# Substitutions in a nanobody against NreC

A phenylalanine in a short loop between helices was the landmark of this site on NreC, a NarL-family two-component response regulator from Filimonas. All structures and binding outcomes below were computed, and none was backed by experiment.

Target sequence: MMDIQVYNRQQRLSRRESEILRLVALGLTSDKIAAQLFVSRRTVENHRANIRRKLDAQNTAGMLHKAMQERLL

Starting nanobody: ELQLVESGGGLVQAGGSLTVSCAASGRTFSDFNMGWSRQAPGKERELVAVIEASGYTDYADTVKGRFTISRDNAKNTLYLQMNSLKPEDTAMYYCAADDPRLIFAQYWGQGTQVTVSG

Structure prediction before any mutation:
């Protein structure tokens, strides 16, 4: 019997989240990401928090590590 | 596809006000994040103001309280109201749009010059 939690373990990143993840991996700050995407710094930080939640990561380094393991980069 | 044309730039005295406009054509821009950037001679282009598709706005610290971004989706036009202008606001002002659903789908206008003297 399949565990429903295993079936729904991962949420996929949105297209915008994937774009922001790549920019973070390139070393851009939230301010520079915001300027590049024409959004507020707050919006970038919200996306970064959502990416960390979806990847089950506690910080940027953990997020990038898990993103590499899942081939999201 | 989306084309942006700025207008309304000019020469204004320090302390004065000016509104620049950005007319969009080719398609409606209501789903786009929009913004104004500026570039002074010898300086890098910098973000001035954004208005997200949601309506949320934000500003560079250097213009906060003096500049107001707005959009009229029925007219497909973006505005930047600039008050209490300073000589350091002198720059070419560019309108830009970003489609948040697509990677690298950005559109830029040719810019309009704002010169603040005095």

Numbering ran sequentially along each chain, without an antibody scheme. The landmark, target F38, lay against binder N33 in CDR1, V50 in CDR2, A96 and D98 in CDR3, and framework residues L47 and W108. Each mutant was compared with the parent sequence, meaning the best design up to that point.

## Mutant 1: Y56I/D98N

With Y56I/D98N, the binder's predicted engagement with the target was enhanced. In CDR2, Y56 had rested on target S40, whereas I56 only grazed S40 and T43. Binder N98 replaced a salt bridge to target R16 with a hydrogen bond and stayed against L37. Elsewhere, binder D58 and the Y59 backbone gained bonds to target R41, which may explain the benefit. Neither substitution was tested alone, and both entered the parent sequence.

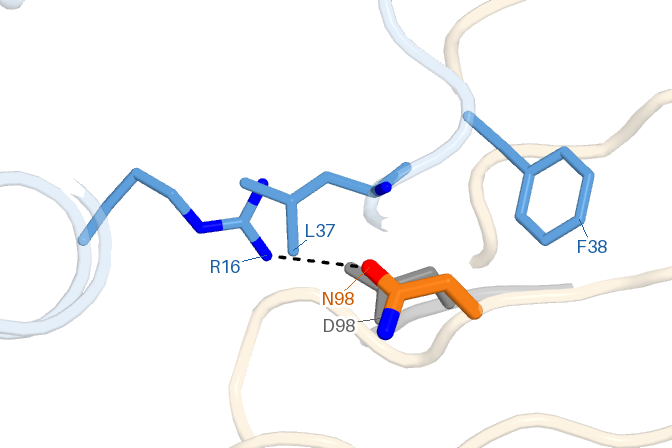
D98N, with the old side chain in gray, the new one in orange, and target R16, L37 and F38 in blue. The close-ups each come from a single predicted structure, whose polar contacts are dashed; some don't hold up in repeat predictions, and the text doesn't count them.

## Mutant 2: D58W

The D58W mutant was predicted to bind far worse. In CDR2, D58 had touched target S40, hydrogen-bonded to the R41 backbone and paired with that arginine's charge. Tryptophan removed the charge and added a large ring, either of which could explain why the mutant had no reliable modelled position.

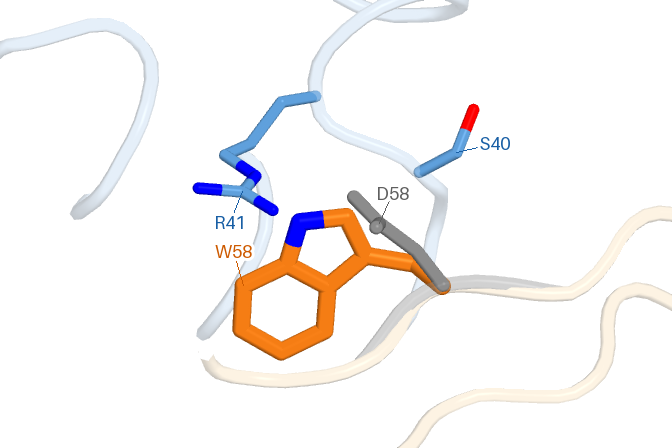
D58W laid onto the parent's pose, beside target S40 and R41.

## Mutant 3: E52Q

In predicted binding, E52Q was severely impaired. E52 in CDR2 had hydrogen-bonded to target S40, including its backbone, and to T43. Glutamine is nearly the same size, yet no convincing complex emerged. This suggested that those hydrogen-bond donors needed a charged carboxylate as their partner.

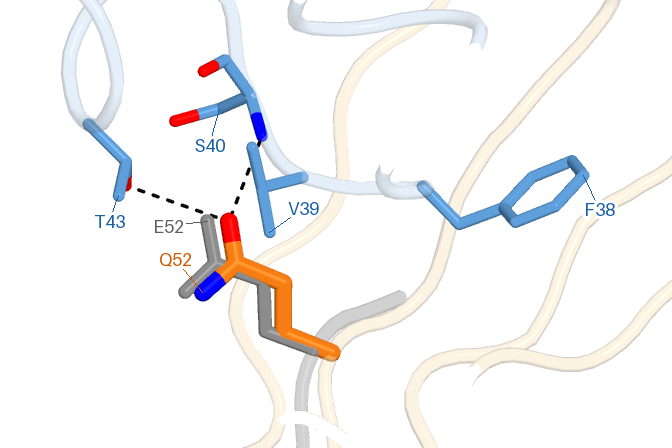
E52Q beside target F38, V39, S40 and T43.

## Mutant 4: D58Y/N98R

Taking on D58Y/N98R was expected to weaken engagement greatly. Tyrosine removed the charge that had paired with target R41, while arginine put a positive charge where binder N98 had hydrogen-bonded to target R16. Either could have been responsible, and the binder could not be placed with confidence.

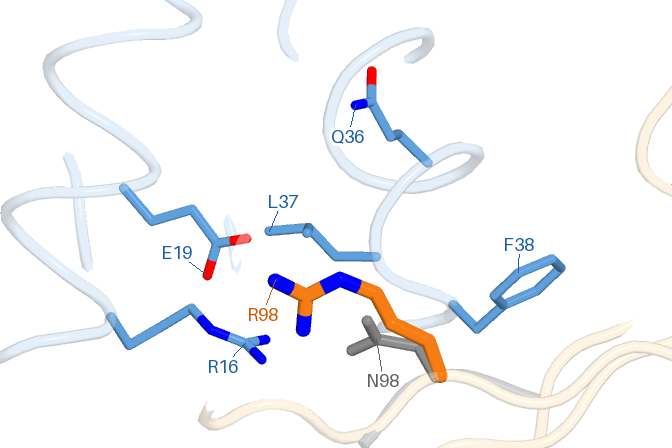
N98R laid onto the parent's pose, near target R16, E19, Q36, L37 and F38.

## Mutant 5: P100Q

The P100Q mutant was predicted to bind about as well as the parent sequence. P100 in CDR3 had only brushed target R16. Q100 hydrogen-bonded to it through the binder's backbone, and binder F104 gained contact with target Q36. These additions brought no clear benefit, so proline stayed.

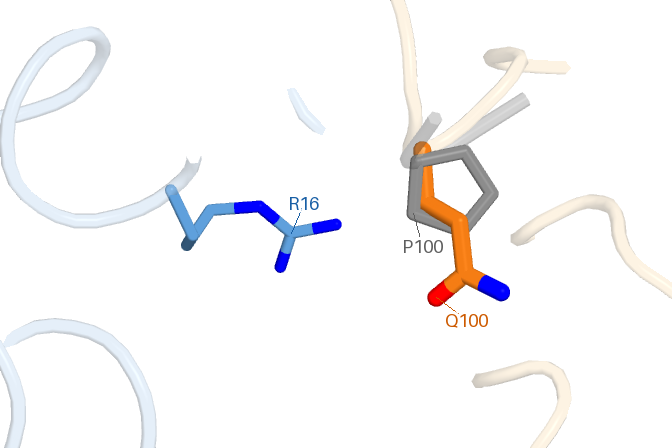
P100Q beside target R16.

## Mutant 6: I56L/N98F

Binding-wise, I56L/N98F was heavily impaired in the prediction. Binder I56 had made only glancing contact with target S40 and T43, whereas N98 had bonded to target R16 and leaned on L37. No dependable pose remained. A bulky ring unable to make that hydrogen bond seemed the likelier cause, although the leucine could not be cleared.

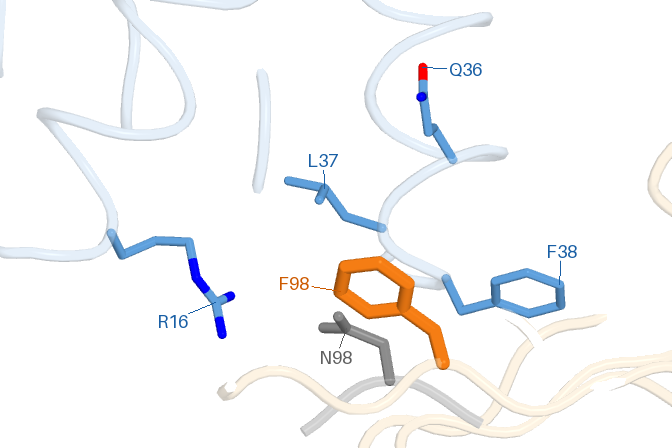
N98F near target R16, Q36, L37 and F38.

## Mutant 7: I103N/F104H

With I103N/F104H, predicted engagement was preserved. In CDR3, F104 had lain against target E19 and L23 and made a backbone hydrogen bond to E19, but H104 scarcely reached E19. Binder N103 met target R15 and E19 more fully than isoleucine had. The gain may have offset the loss, and the pair was not adopted.

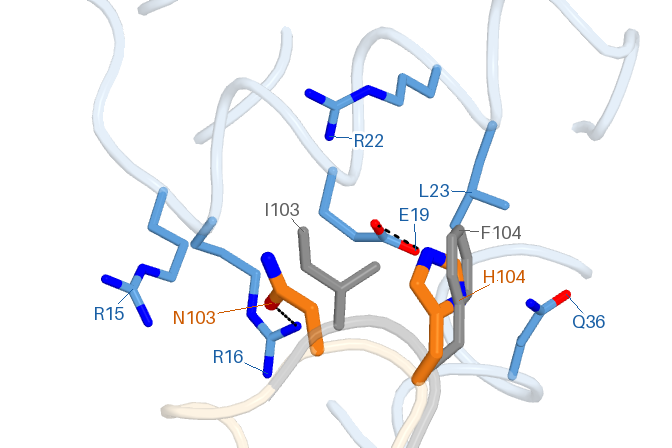
I103N/F104H near target R15, E19, R22 and L23.

## Mutant 8: N33L/A96F

The N33L/A96F mutant was computed to bind far worse. Binder N33 and A96 had both sat against the ring of target F38, and enlarging them together left no credible binding pose. They probably crowded the space that the ring occupied, though their effects were not separated.

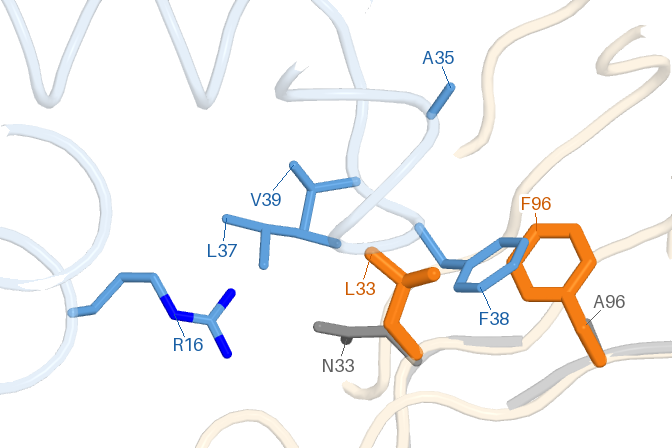
N33L/A96F laid onto the parent's pose, near target L37, F38 and V39.

## Mutant 9: D58E/R101Y

In modelled binding, D58E/R101Y was impaired. Binder E58 kept the hydrogen bond to the target R41 backbone but lost the salt bridge, and binder Y59 and D61 also let go of R41. In CDR3, Y101 lost a backbone bond to target R15, while binder E52 lost a bond to target S40. New contacts with target L23, Q36 and L37 did not compensate. Glutamate's extra length plausibly disturbed the arrangement around R41.

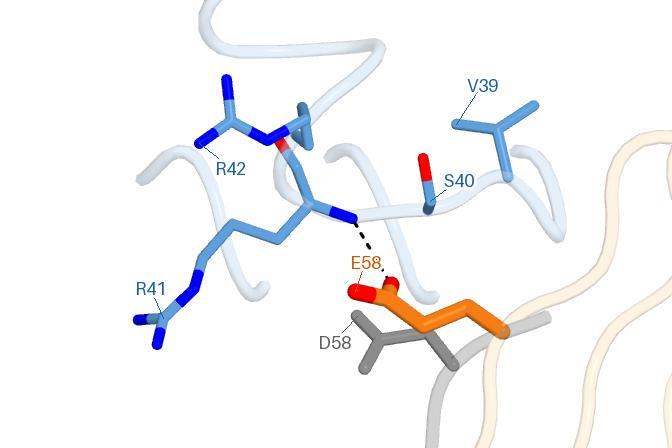
D58E beside target V39, S40, R41 and R42.

## Mutant 10: Q106N

Taking on Q106N enhanced the binder's predicted engagement. At the end of CDR3, the shorter amide kept the hydrogen bond to the target Q36 backbone and gave up contact with F38. Binder F104 also gained contact with target R22, so the loop may have settled more comfortably against the helix. Q106N joined the parent sequence.

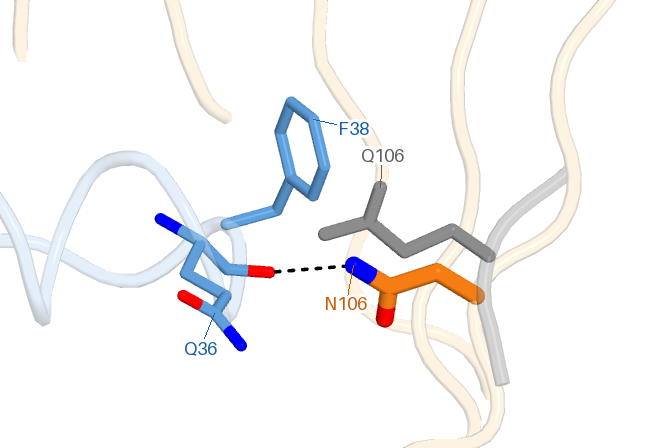
Q106N beside target Q36 and F38.

## Mutant 11: L102Y/I103A

The L102Y/I103A mutant was expected to bind about as well as its parent. Binder position 102 exchanged a faint contact with target E19 for one with R15. A103 lost contact with target R15 but gained a backbone bond to Q36, while binder F104 lost its bond to target E19 and its contact with R22. The exchanges apparently balanced, and neither substitution was kept.

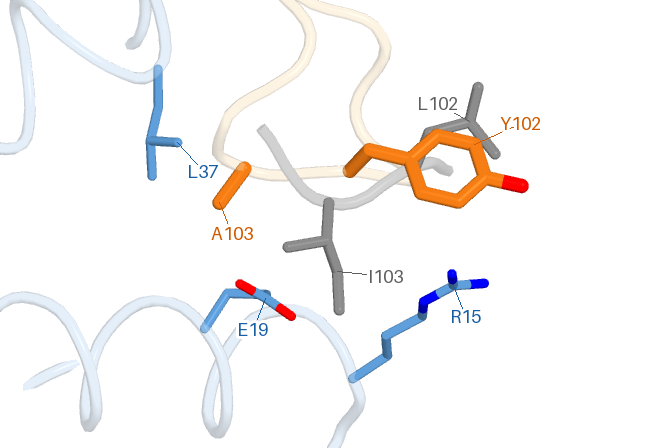
L102Y/I103A near target R15, E19 and L37, with the parent laid onto the new pose.

## Mutant 12: D58Y/N98M

Binding-wise, D58Y/N98M was predicted to be severely impaired. Tyrosine could not reproduce the salt bridge to target R41, and methionine lacked the amide that had bonded to target R16. The complex could not be modelled reliably, as with every aromatic residue tried at binder position 58, but methionine's share remained unknown.

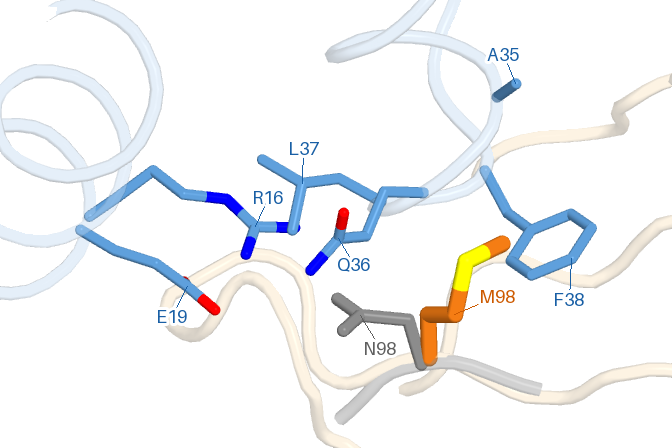
N98M laid onto the parent's pose, near target R16, Q36, L37 and F38.

## Mutant 13: I103A

With I103A alone, expected engagement was preserved. Isoleucine had rested against target R15 and E19, which alanine only skimmed, and binder F104 lost contact with target R22. Those contacts seemed to contribute little, perhaps because charged side chains offer a poor surface for hydrophobic packing. The parent sequence retained I103.

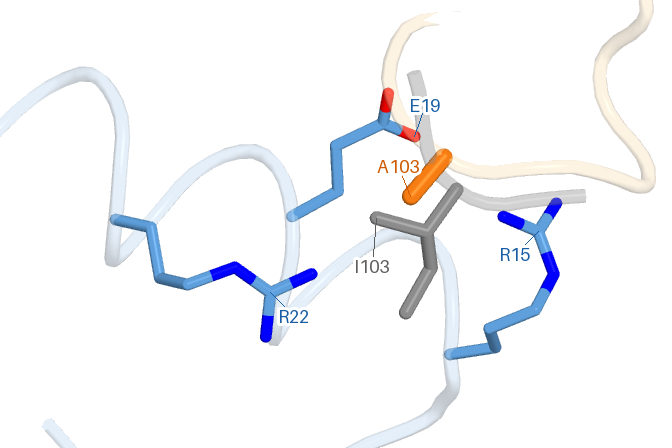
I103A beside target R15, E19 and R22.

## Mutant 14: R101D/I103A

The R101D/I103A mutant bound about as well in the prediction. Binder position 101 kept its hydrogen bond to target R15 despite the charge reversal, as a bond made by the backbone can. Binder A103 made a backbone bond to target E19, and F104 again lost target R22. The pair was not carried forward.

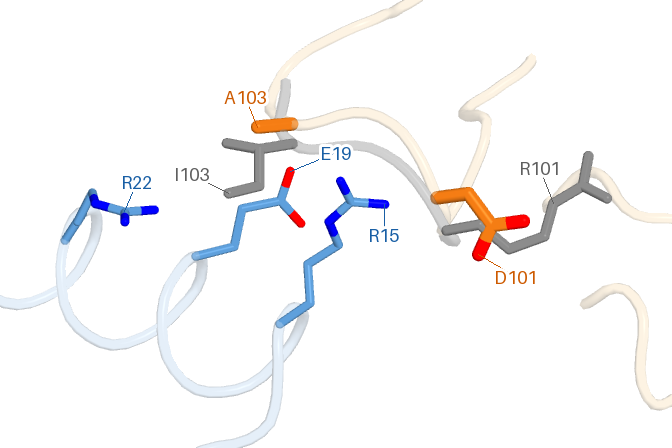
R101D/I103A beside target R15, E19 and R22.

## Mutant 15: D58E/F104A

In computed binding, D58E/F104A was impaired. E58 again lost the salt bridge to target R41, and the bonds from binder Y59 and D61 went with it. Binder A104 kept its backbone bond to target E19 but lost the ring's packing against E19, R22 and L23. The repeated losses at R41 pointed toward glutamate, although removing the ring may also have mattered.

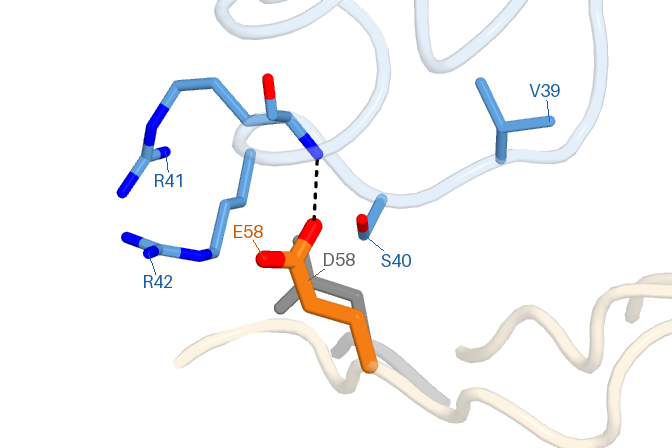
D58E beside target V39, S40, R41 and R42.

## Mutant 16: R101D/L102D

With R101D/L102D, predicted engagement was enhanced. Direct contacts did not explain this: D101 only grazed target R15, and D102 had no stable partner. Elsewhere, binder N33 and N98 gained bonds to the backbones of target L37 and Q36, respectively, and I103 reached target L23. Binder N98 lost its bond to target R16, and F104 its bond to target E19. Added negative charge may have suited this arginine-rich helix or shifted CDR3. Both substitutions were kept.

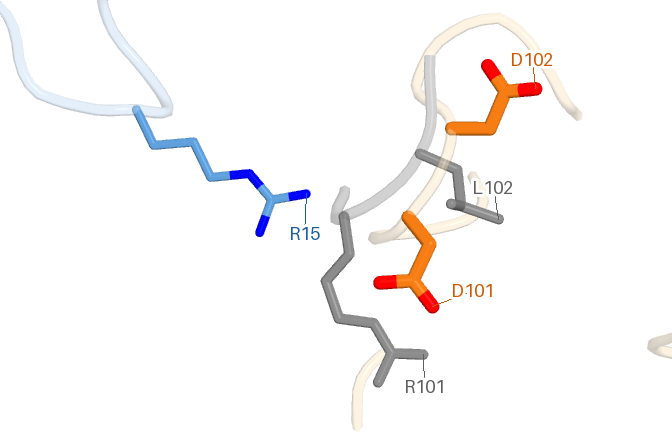
R101D/L102D near target R15, with the parent laid onto the new pose.

## The design carrying Y56I/D98N/R101D/L102D/Q106N

Mutant 16 was the best design overall. It was predicted to bind far better than the starting nanobody, with moderate confidence in the modelled interface.

Final sequence: ELQLVESGGGLVQAGGSLTVSCAASGRTFSDFNMGWSRQAPGKERELVAVIEASGITDYADTVKGRFTISRDNAKNTLYLQMNSLKPEDTAMYYCAANDPDDIFANYWGQGTQVTVSG

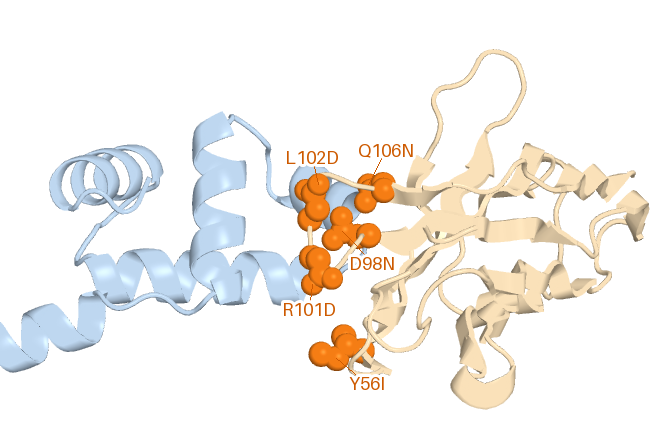
The final complex, with the target in pale blue, the binder in pale orange and the side chains that differ from the start as orange spheres.

## What the target wanted from a binder

The predictions favored a snug enclosure for target F38, formed by binder N33, L47, V50, A96, N98 and W108. Short amides at binder positions 33, 98 and 106 bonded to the neighboring target backbone. Mutants that enlarged 33 and 96 together, or put a larger residue at 98 alongside another substitution, fared far worse.

They also favored precisely placed acids in CDR2: glutamate at 52 for target S40 and T43, and aspartate at 58 for target R41, supported by binder Y59 and D61. Glutamine at 52 and aromatic rings at 58 were choices to avoid, and even glutamate at 58 appeared only in poorer designs.

Binder positions 100 to 103 were more forgiving, and 103 did not need a large hydrophobic side chain. In that stretch the predictions favored aspartates at 101 and 102 together, even though neither held the target directly.